# Substitutions in a minibinder against a Protochlamydia tetraphosphatase

The target was the asymmetrical bis(5'-nucleosyl)-tetraphosphatase of Protochlamydia, an enzyme that cleaves dinucleoside tetraphosphates.

Target sequence: MPLKKDYSYGIIPIQRKEDKWYVLLIQQQAGHWSFPKGHADANESPKQAAERELFEETGLKITSYLSEEVFLEHYIFTFNKQRIDKTVAYFAALVEGEVVIQWSEIRSSQWILLSEACEKISFPEGKKLCHSVLKLLNLD

Starting binder sequence: NEMEEIDERVEEIYDEVLEDASRKYGISEDELEEAVDAAGEYPVSSLDELEAFAAHMERVAREYAESQ

Predicted structure:
Amino acid sequence: MPLKKDYSYGIIPIQRKEDKWYVLLIQQQAGHWSFPKGHADANESPKQAAERELFEETGLKITSYLSEEVFLEHYIFTFNKQRIDKTVAYFAALVEGEVVIQWSEIRSSQWILLSEACEKISFPEGKKLCHSVLKLLNLD
Amino acid sequence: NEMEEIDERVEEIYDEVLEDASRKYGISEDELEEAVDAAGEYPVSSLDELEAFAAHMERVAREYAESQ
């Protein structure tokens, strides 16, 4: 029996400081760490949705994309008593600005060395995606 | 198949935790369900994650009840 499908889009927000790569992780209200993401509004492209959600959740804006690669995450969770088949498309990008989190949805955020980020991400599917980002930057 | 088994057990856990929390804390199952949904997505992709999922739901319900 097919599950309800759902799609979200996000930016993997990266900065280069003192010859090191950093990524921003956000903490959901339940305490779990991941990259910022959300649903597309009507008539948004995947990248438009990802950029808007980054800004809404963190106040950050992209300066450039690091790759044409789309990083896909897939998992199943429960919402409104329904099992949801979720696909998230992430784009890796350099970002700028000062973090101001959307407190209604986000408990906290943390800039972390990218080489350490995969361990901090809470769920296996996100860790796997994070390792792909490490590979993109030759840090694996 | 395993995915069908996971789905069935997740549904059982979901229903049991909400029912038990509702009785324990005196909060409606609908209100508790909204709190669980608002806490964020919790992926469950294998049978060995079911115990952690149950603990997660119990924690969210308890924390919500304590904040009331």

The site on the target centred on the strand from H74 to F79 and the following loop, which carried N80 and K81. Around it lay A30, H32, F123, the basic residues K37, R83 and K86, and the acidic E125.

The 68-residue binder met this surface with three helices and the loop joining the second to the third. Each mutant was made from the running best and compared with it. All structures and binding outcomes described here were predicted by computation, and none came from an assay.

## 1. E33W

E33W, in helix 2, made predicted binding much weaker. The glutamate had rested against target K81 and hydrogen-bonded to its backbone, whereas the mutant could not be placed reliably on the target. A bulky indole may have been a poor match for this polar loop.

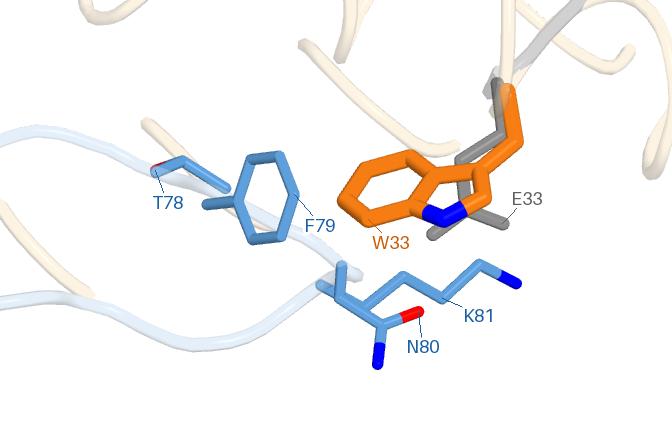
E33W overlaid on the earlier pose, with the old side chain gray, the new one orange and target T78, F79, N80 and K81 blue. Only one of the repeated predictions is pictured each time, with dashes for its possible hydrogen bonds; the text counts only contacts that most of the models share.

## 2. S45N

Predicted binding became stronger with the loop substitution S45N. Serine had hydrogen-bonded to target E125. Asparagine kept that bond, lay against target Y75 and bonded to the backbone of I76, suggesting that the longer amide reached a strand that serine could not. This mutant became the running best.

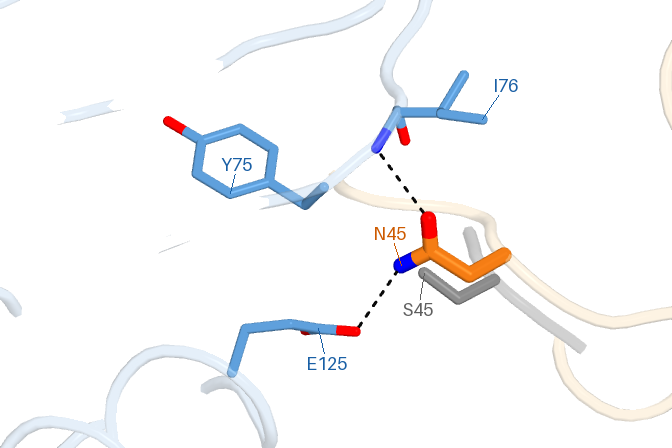
S45N beside target Y75, I76 and E125.

## 3. N45A

N45A, at the same position, gave much weaker predicted binding. Alanine kept none of the asparagine's contacts, which probably accounted for the decline. Elsewhere, the backbone of binder E41 lost a hydrogen bond to target Q28, binder H56 gained one to target H32, and binder R59 approached the similarly charged target R107.

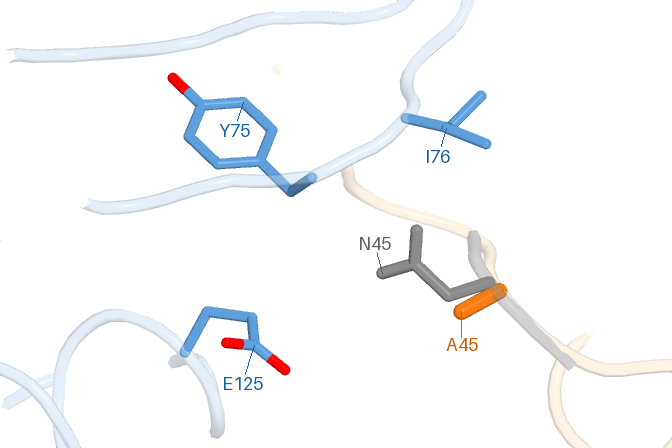
N45A with target Y75, I76 and E125.

## 4. E41Y

With E41Y in the loop, predicted binding was far weaker. The glutamate had formed salt bridges with target K37 and K86, hydrogen-bonded to Y75 and nestled against Y75 and F77. No dependable binding arrangement emerged for the mutant, presumably because a larger, neutral ring could not replace a carboxylate between the lysines.

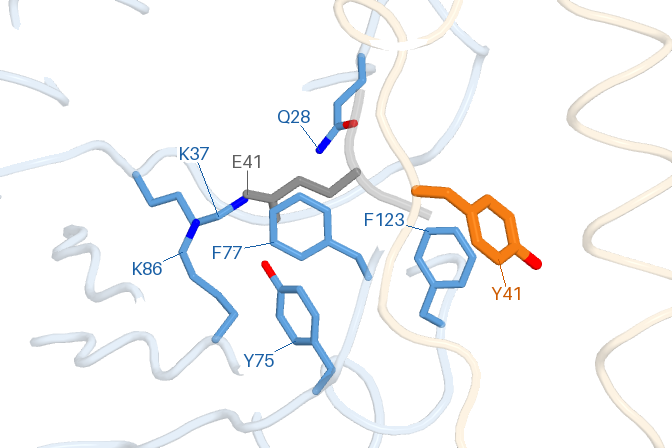
E41Y overlaid on the earlier pose, among target K37, Y75, F77 and K86.

## 5. D7N+E33Q

D7N+E33Q, which turned acids into amides in helices 1 and 2, strengthened predicted binding. Binder N7 stayed against target R83, with a hydrogen bond replacing the salt bridge. Binder Q33 kept the contact with target K81 and added a hydrogen bond to N80. Neither substitution could be credited alone, and both were carried forward with S45N.

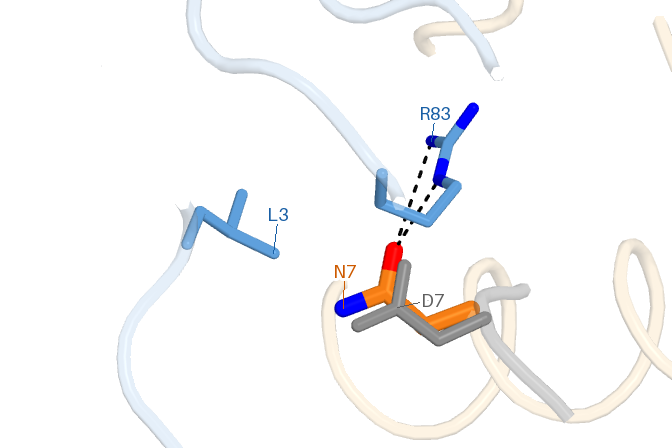
D7N near target L3 and R83.

## 6. N7D+N45R

The pair N7D+N45R weakened predicted binding greatly. Binder N7 had bonded to target R83, and N45 had linked target I76 and E125, but the mutant's placement was uncertain. Because aspartate at position 7 had been compatible with earlier complexes, the long arginine in the loop was the likelier cause.

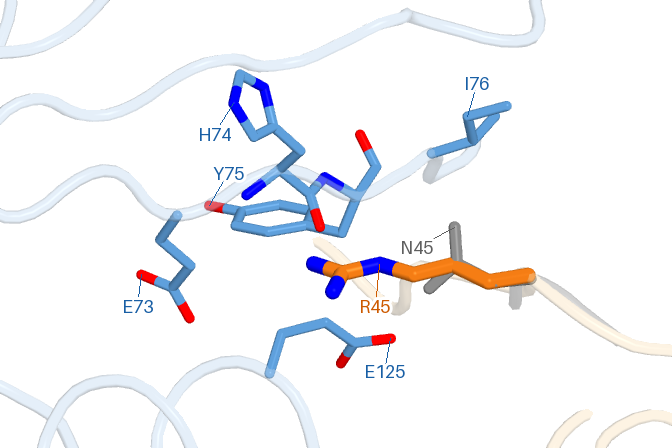
N45R overlaid on the earlier pose, near target H74, Y75, I76 and E125.

## 7. Y14E+A39M

Y14E+A39M left predicted binding essentially unchanged. In helix 1, tyrosine had leaned on target T78 and K81, while glutamate touched only T78 and hydrogen-bonded to it. In helix 2, methionine extended the contact with target A30 to Q29, but the backbone bond to A30 disappeared, as did the bond from binder Q33 to target N80. Gains and losses may have cancelled, and neither substitution was kept.

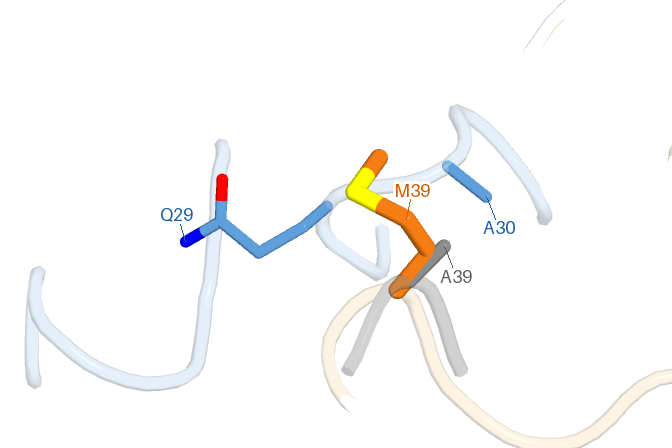
A39M beside target Q29 and A30.

## 8. E41R

Predicted binding was far weaker after the charge reversal E41R. Glutamate had paired with target K37 and K86, and no trustworthy complex was obtained with arginine, which those lysines would be expected to repel. Together with E41Y, this pointed to a need for a compact acidic side chain here.

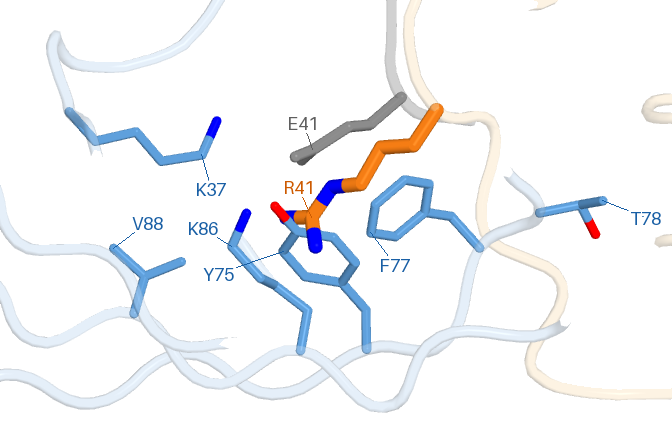
E41R overlaid on the earlier pose, among target K37, Y75, F77 and K86.

## 9. D20E

D20E, in helix 1, made no appreciable difference to predicted binding. Neither acid had a lasting contact with the target, so the extra methylene apparently had nothing to act on. The running best retained D20.

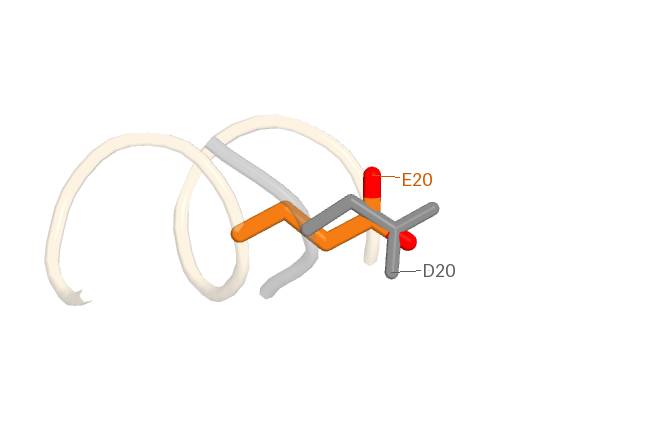
D20E, with no target residue close enough to be drawn.

## 10. Y14F+D37L

Y14F+D37L produced much weaker predicted binding. Binder F14 still lay against target T78 and K81. In helix 2, L37 still touched target F79 but lacked the aspartate's hydrogen bond to the N80 backbone. Binder Q33 also lost contact with target K81, while V10 gained contact with target T78. The missing hydrogen bond was a plausible cause, although its effect could not be separated from removal of the tyrosine hydroxyl.

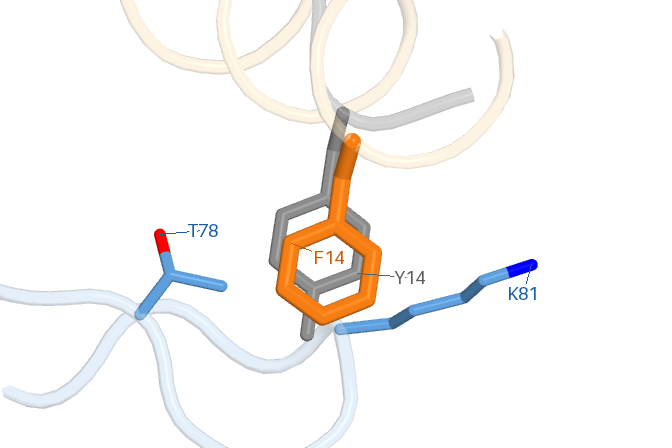
Y14F beside target T78 and K81.

## 11. M3L

Predicted binding held about level with M3L, near the start of helix 1. Methionine had rested on target I76, which the shorter, branched leucine only grazed. That contact seemed to contribute little, and the substitution was not adopted.

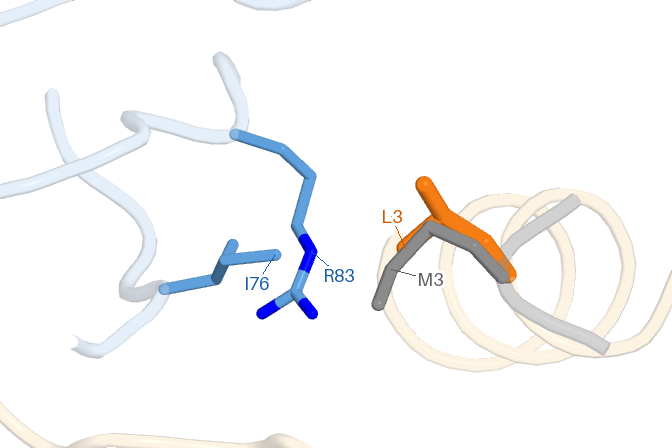
M3L near target I76 and R83.

## 12. V10Q+Y42I

For V10Q+Y42I, predicted binding was far weaker. Binder V10 in helix 1 had sat against target R83, and Y42 in the loop against target H32 and F123, but the mutant had no well-defined position. Either the added polarity at position 10 or the lost aromatic ring at 42 could have been responsible.

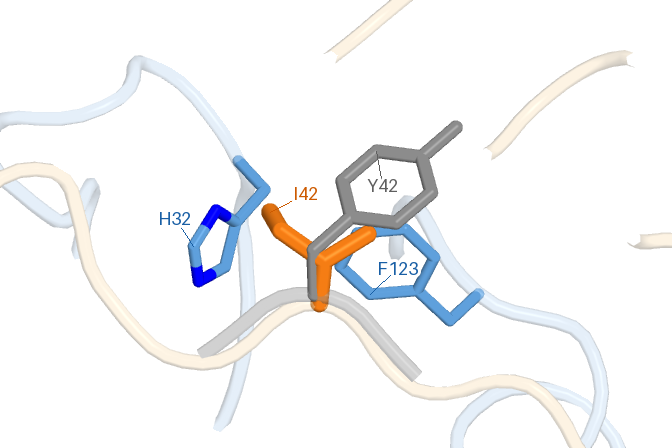
Y42I with target H32 and F123.

## 13. N45W

N45W sharply weakened predicted binding. Tryptophan spread across target H74, Y75 and I76 and still hydrogen-bonded to E125, and binder E49 no longer lay close to that like-charged target residue. These contacts did not readily explain so large a decline, although loss of the asparagine's bond to the target I76 backbone may have contributed.

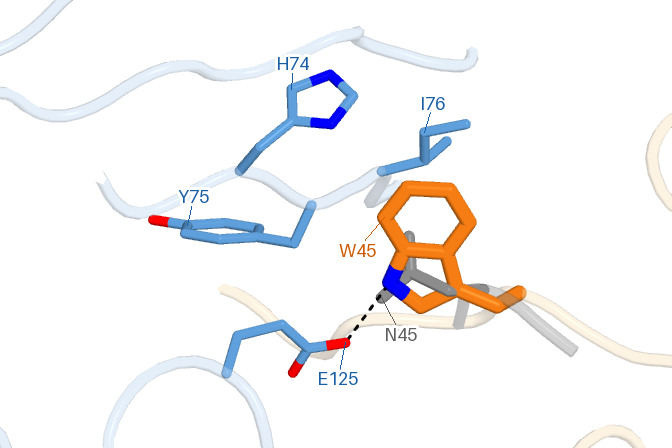
N45W beside target H74, Y75, I76 and E125.

## 14. S46A

The loop substitution S46A left predicted binding much as before. Although adjacent to binder N45, neither serine nor alanine engaged the target consistently, so the hydroxyl appeared dispensable. Serine stayed in the running best.

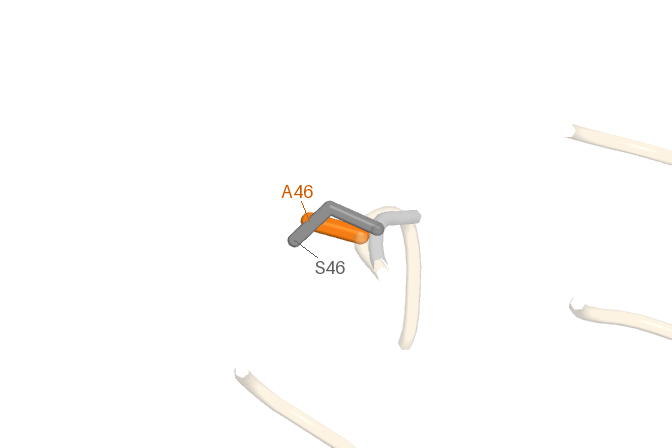
S46A, with no target residue near enough to be shown.

## 15. M3E

M3E had little effect on predicted binding. Glutamate exchanged the methionine's contact with target I76 for glancing contact with target L3 and I76. Like M3L, it suggested a permissive position at the edge of the interface, and it was not carried forward.

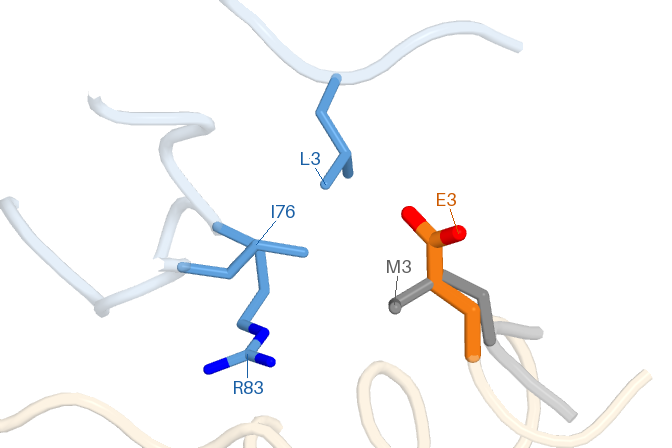
M3E near target L3, I76 and R83.

## 16. Q33W+N45R

Combining Q33W+N45R made predicted binding much weaker. The binder's amides had hydrogen-bonded to target N80 from position 33 and to I76 and E125 from position 45, and no reliable complex was found with the larger residues. Each had already appeared in a mutant with much weaker predicted binding, so both may have contributed.

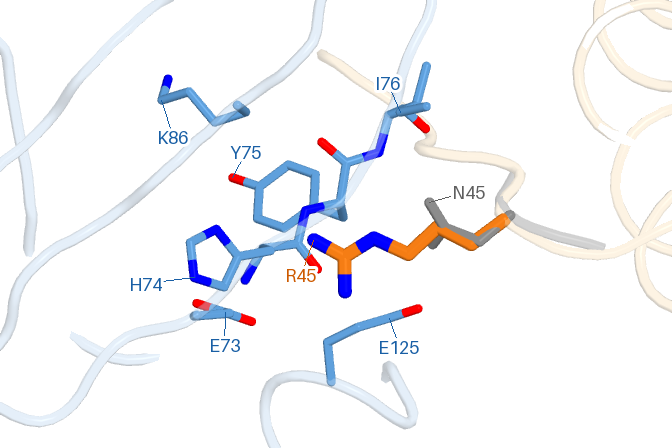
N45R overlaid on the earlier pose, near target Y75, I76, K86 and E125.

## 17. N45F

With N45F, predicted binding was far weaker. The mutant could not be positioned with any certainty, and its phenyl ring had no way to reproduce the amide's hydrogen bonds to target I76 and E125. The substitutions at position 45 together suggested that both modest size and hydrogen bonding mattered.

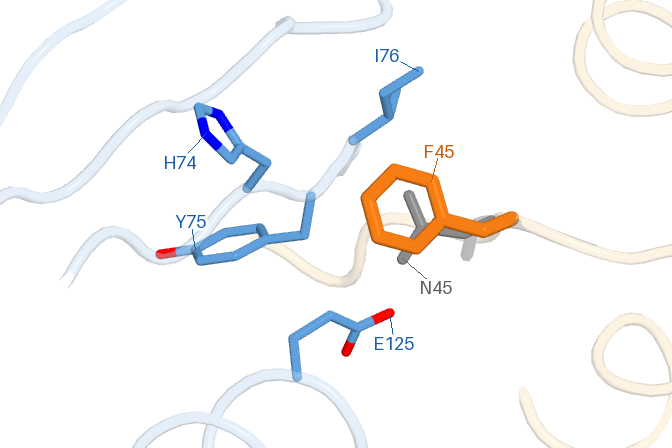
N45F overlaid on the earlier pose, beside target H74, Y75, I76 and E125.

## 18. I6R+P43L

I6R+P43L led to much weaker predicted binding. Binder I6 in helix 1 had only brushed target R83, whereas P43 had fitted against target Y75 and F123. The mutant's binding mode was unresolved. Losing proline may have loosened the loop, or arginine may have been repelled by target R83, but neither was tested alone.

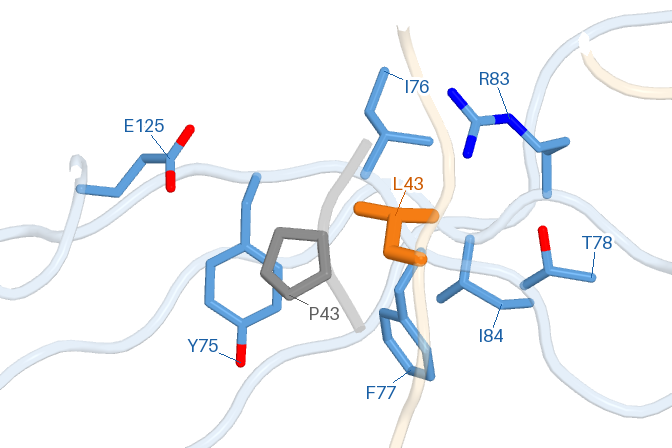
P43L overlaid on the earlier pose, near target Y75, I76, F77 and R83.

## 19. E11M

E11M, in helix 1, gave stronger predicted binding. Glutamate had made no persistent contact, whereas methionine settled against target T78, K81 and R83. Its flexible, nonpolar chain probably suited the threonine methyl and the aliphatic stems of the basic residues. This mutant became the running best.

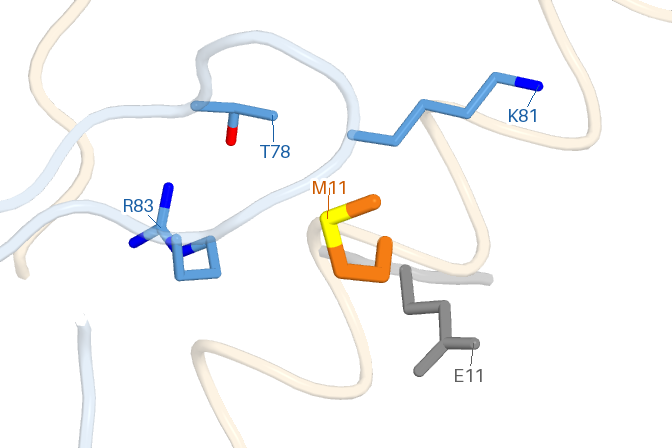
E11M beside target T78, K81 and R83.

## The final design and the target's preferences

The best design overall was D7N+E11M+E33Q+S45N, with a confidently modelled interface and much stronger predicted binding than the starting binder.

Final sequence: NEMEEINERVMEIYDEVLEDASRKYGISEDELQEAVDAAGEYPVNSLDELEAFAAHMERVAREYAESQ

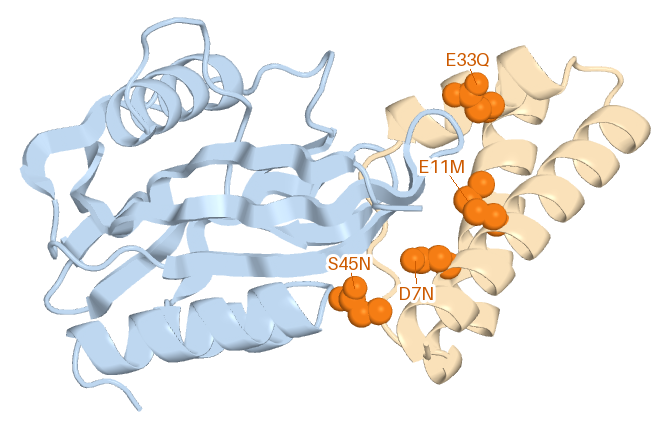
The whole final complex, with the target pale blue, the binder pale orange and the side chains that differ from the start as orange spheres.

The predictions favored an interface built on the binder's loop. Position 41 called for an acid between target K37 and K86. Position 45 did best with asparagine, which touched target Y75 and bonded to the I76 backbone, although its bond to E125 was absent from the final model. Binder Y42 and P43 set their rings against target H32, Y75 and F123, but were changed only in paired substitutions. Backbone hydrogen bonds joined binder A39 and V44 to target A30 and I76, respectively.

In the helices, the predictions favored methionine at position 11 against target T78, K81 and R83, and amides at 7 and 33 taken together. With less certainty, they supported keeping binder D37 and its bond to the target N80 backbone. Positions 3, 20 and 46 were indifferent to the substitutions tried. The changes to avoid were tyrosine or arginine at 41, tryptophan at 33, and alanine, aromatic residues or probably arginine at 45.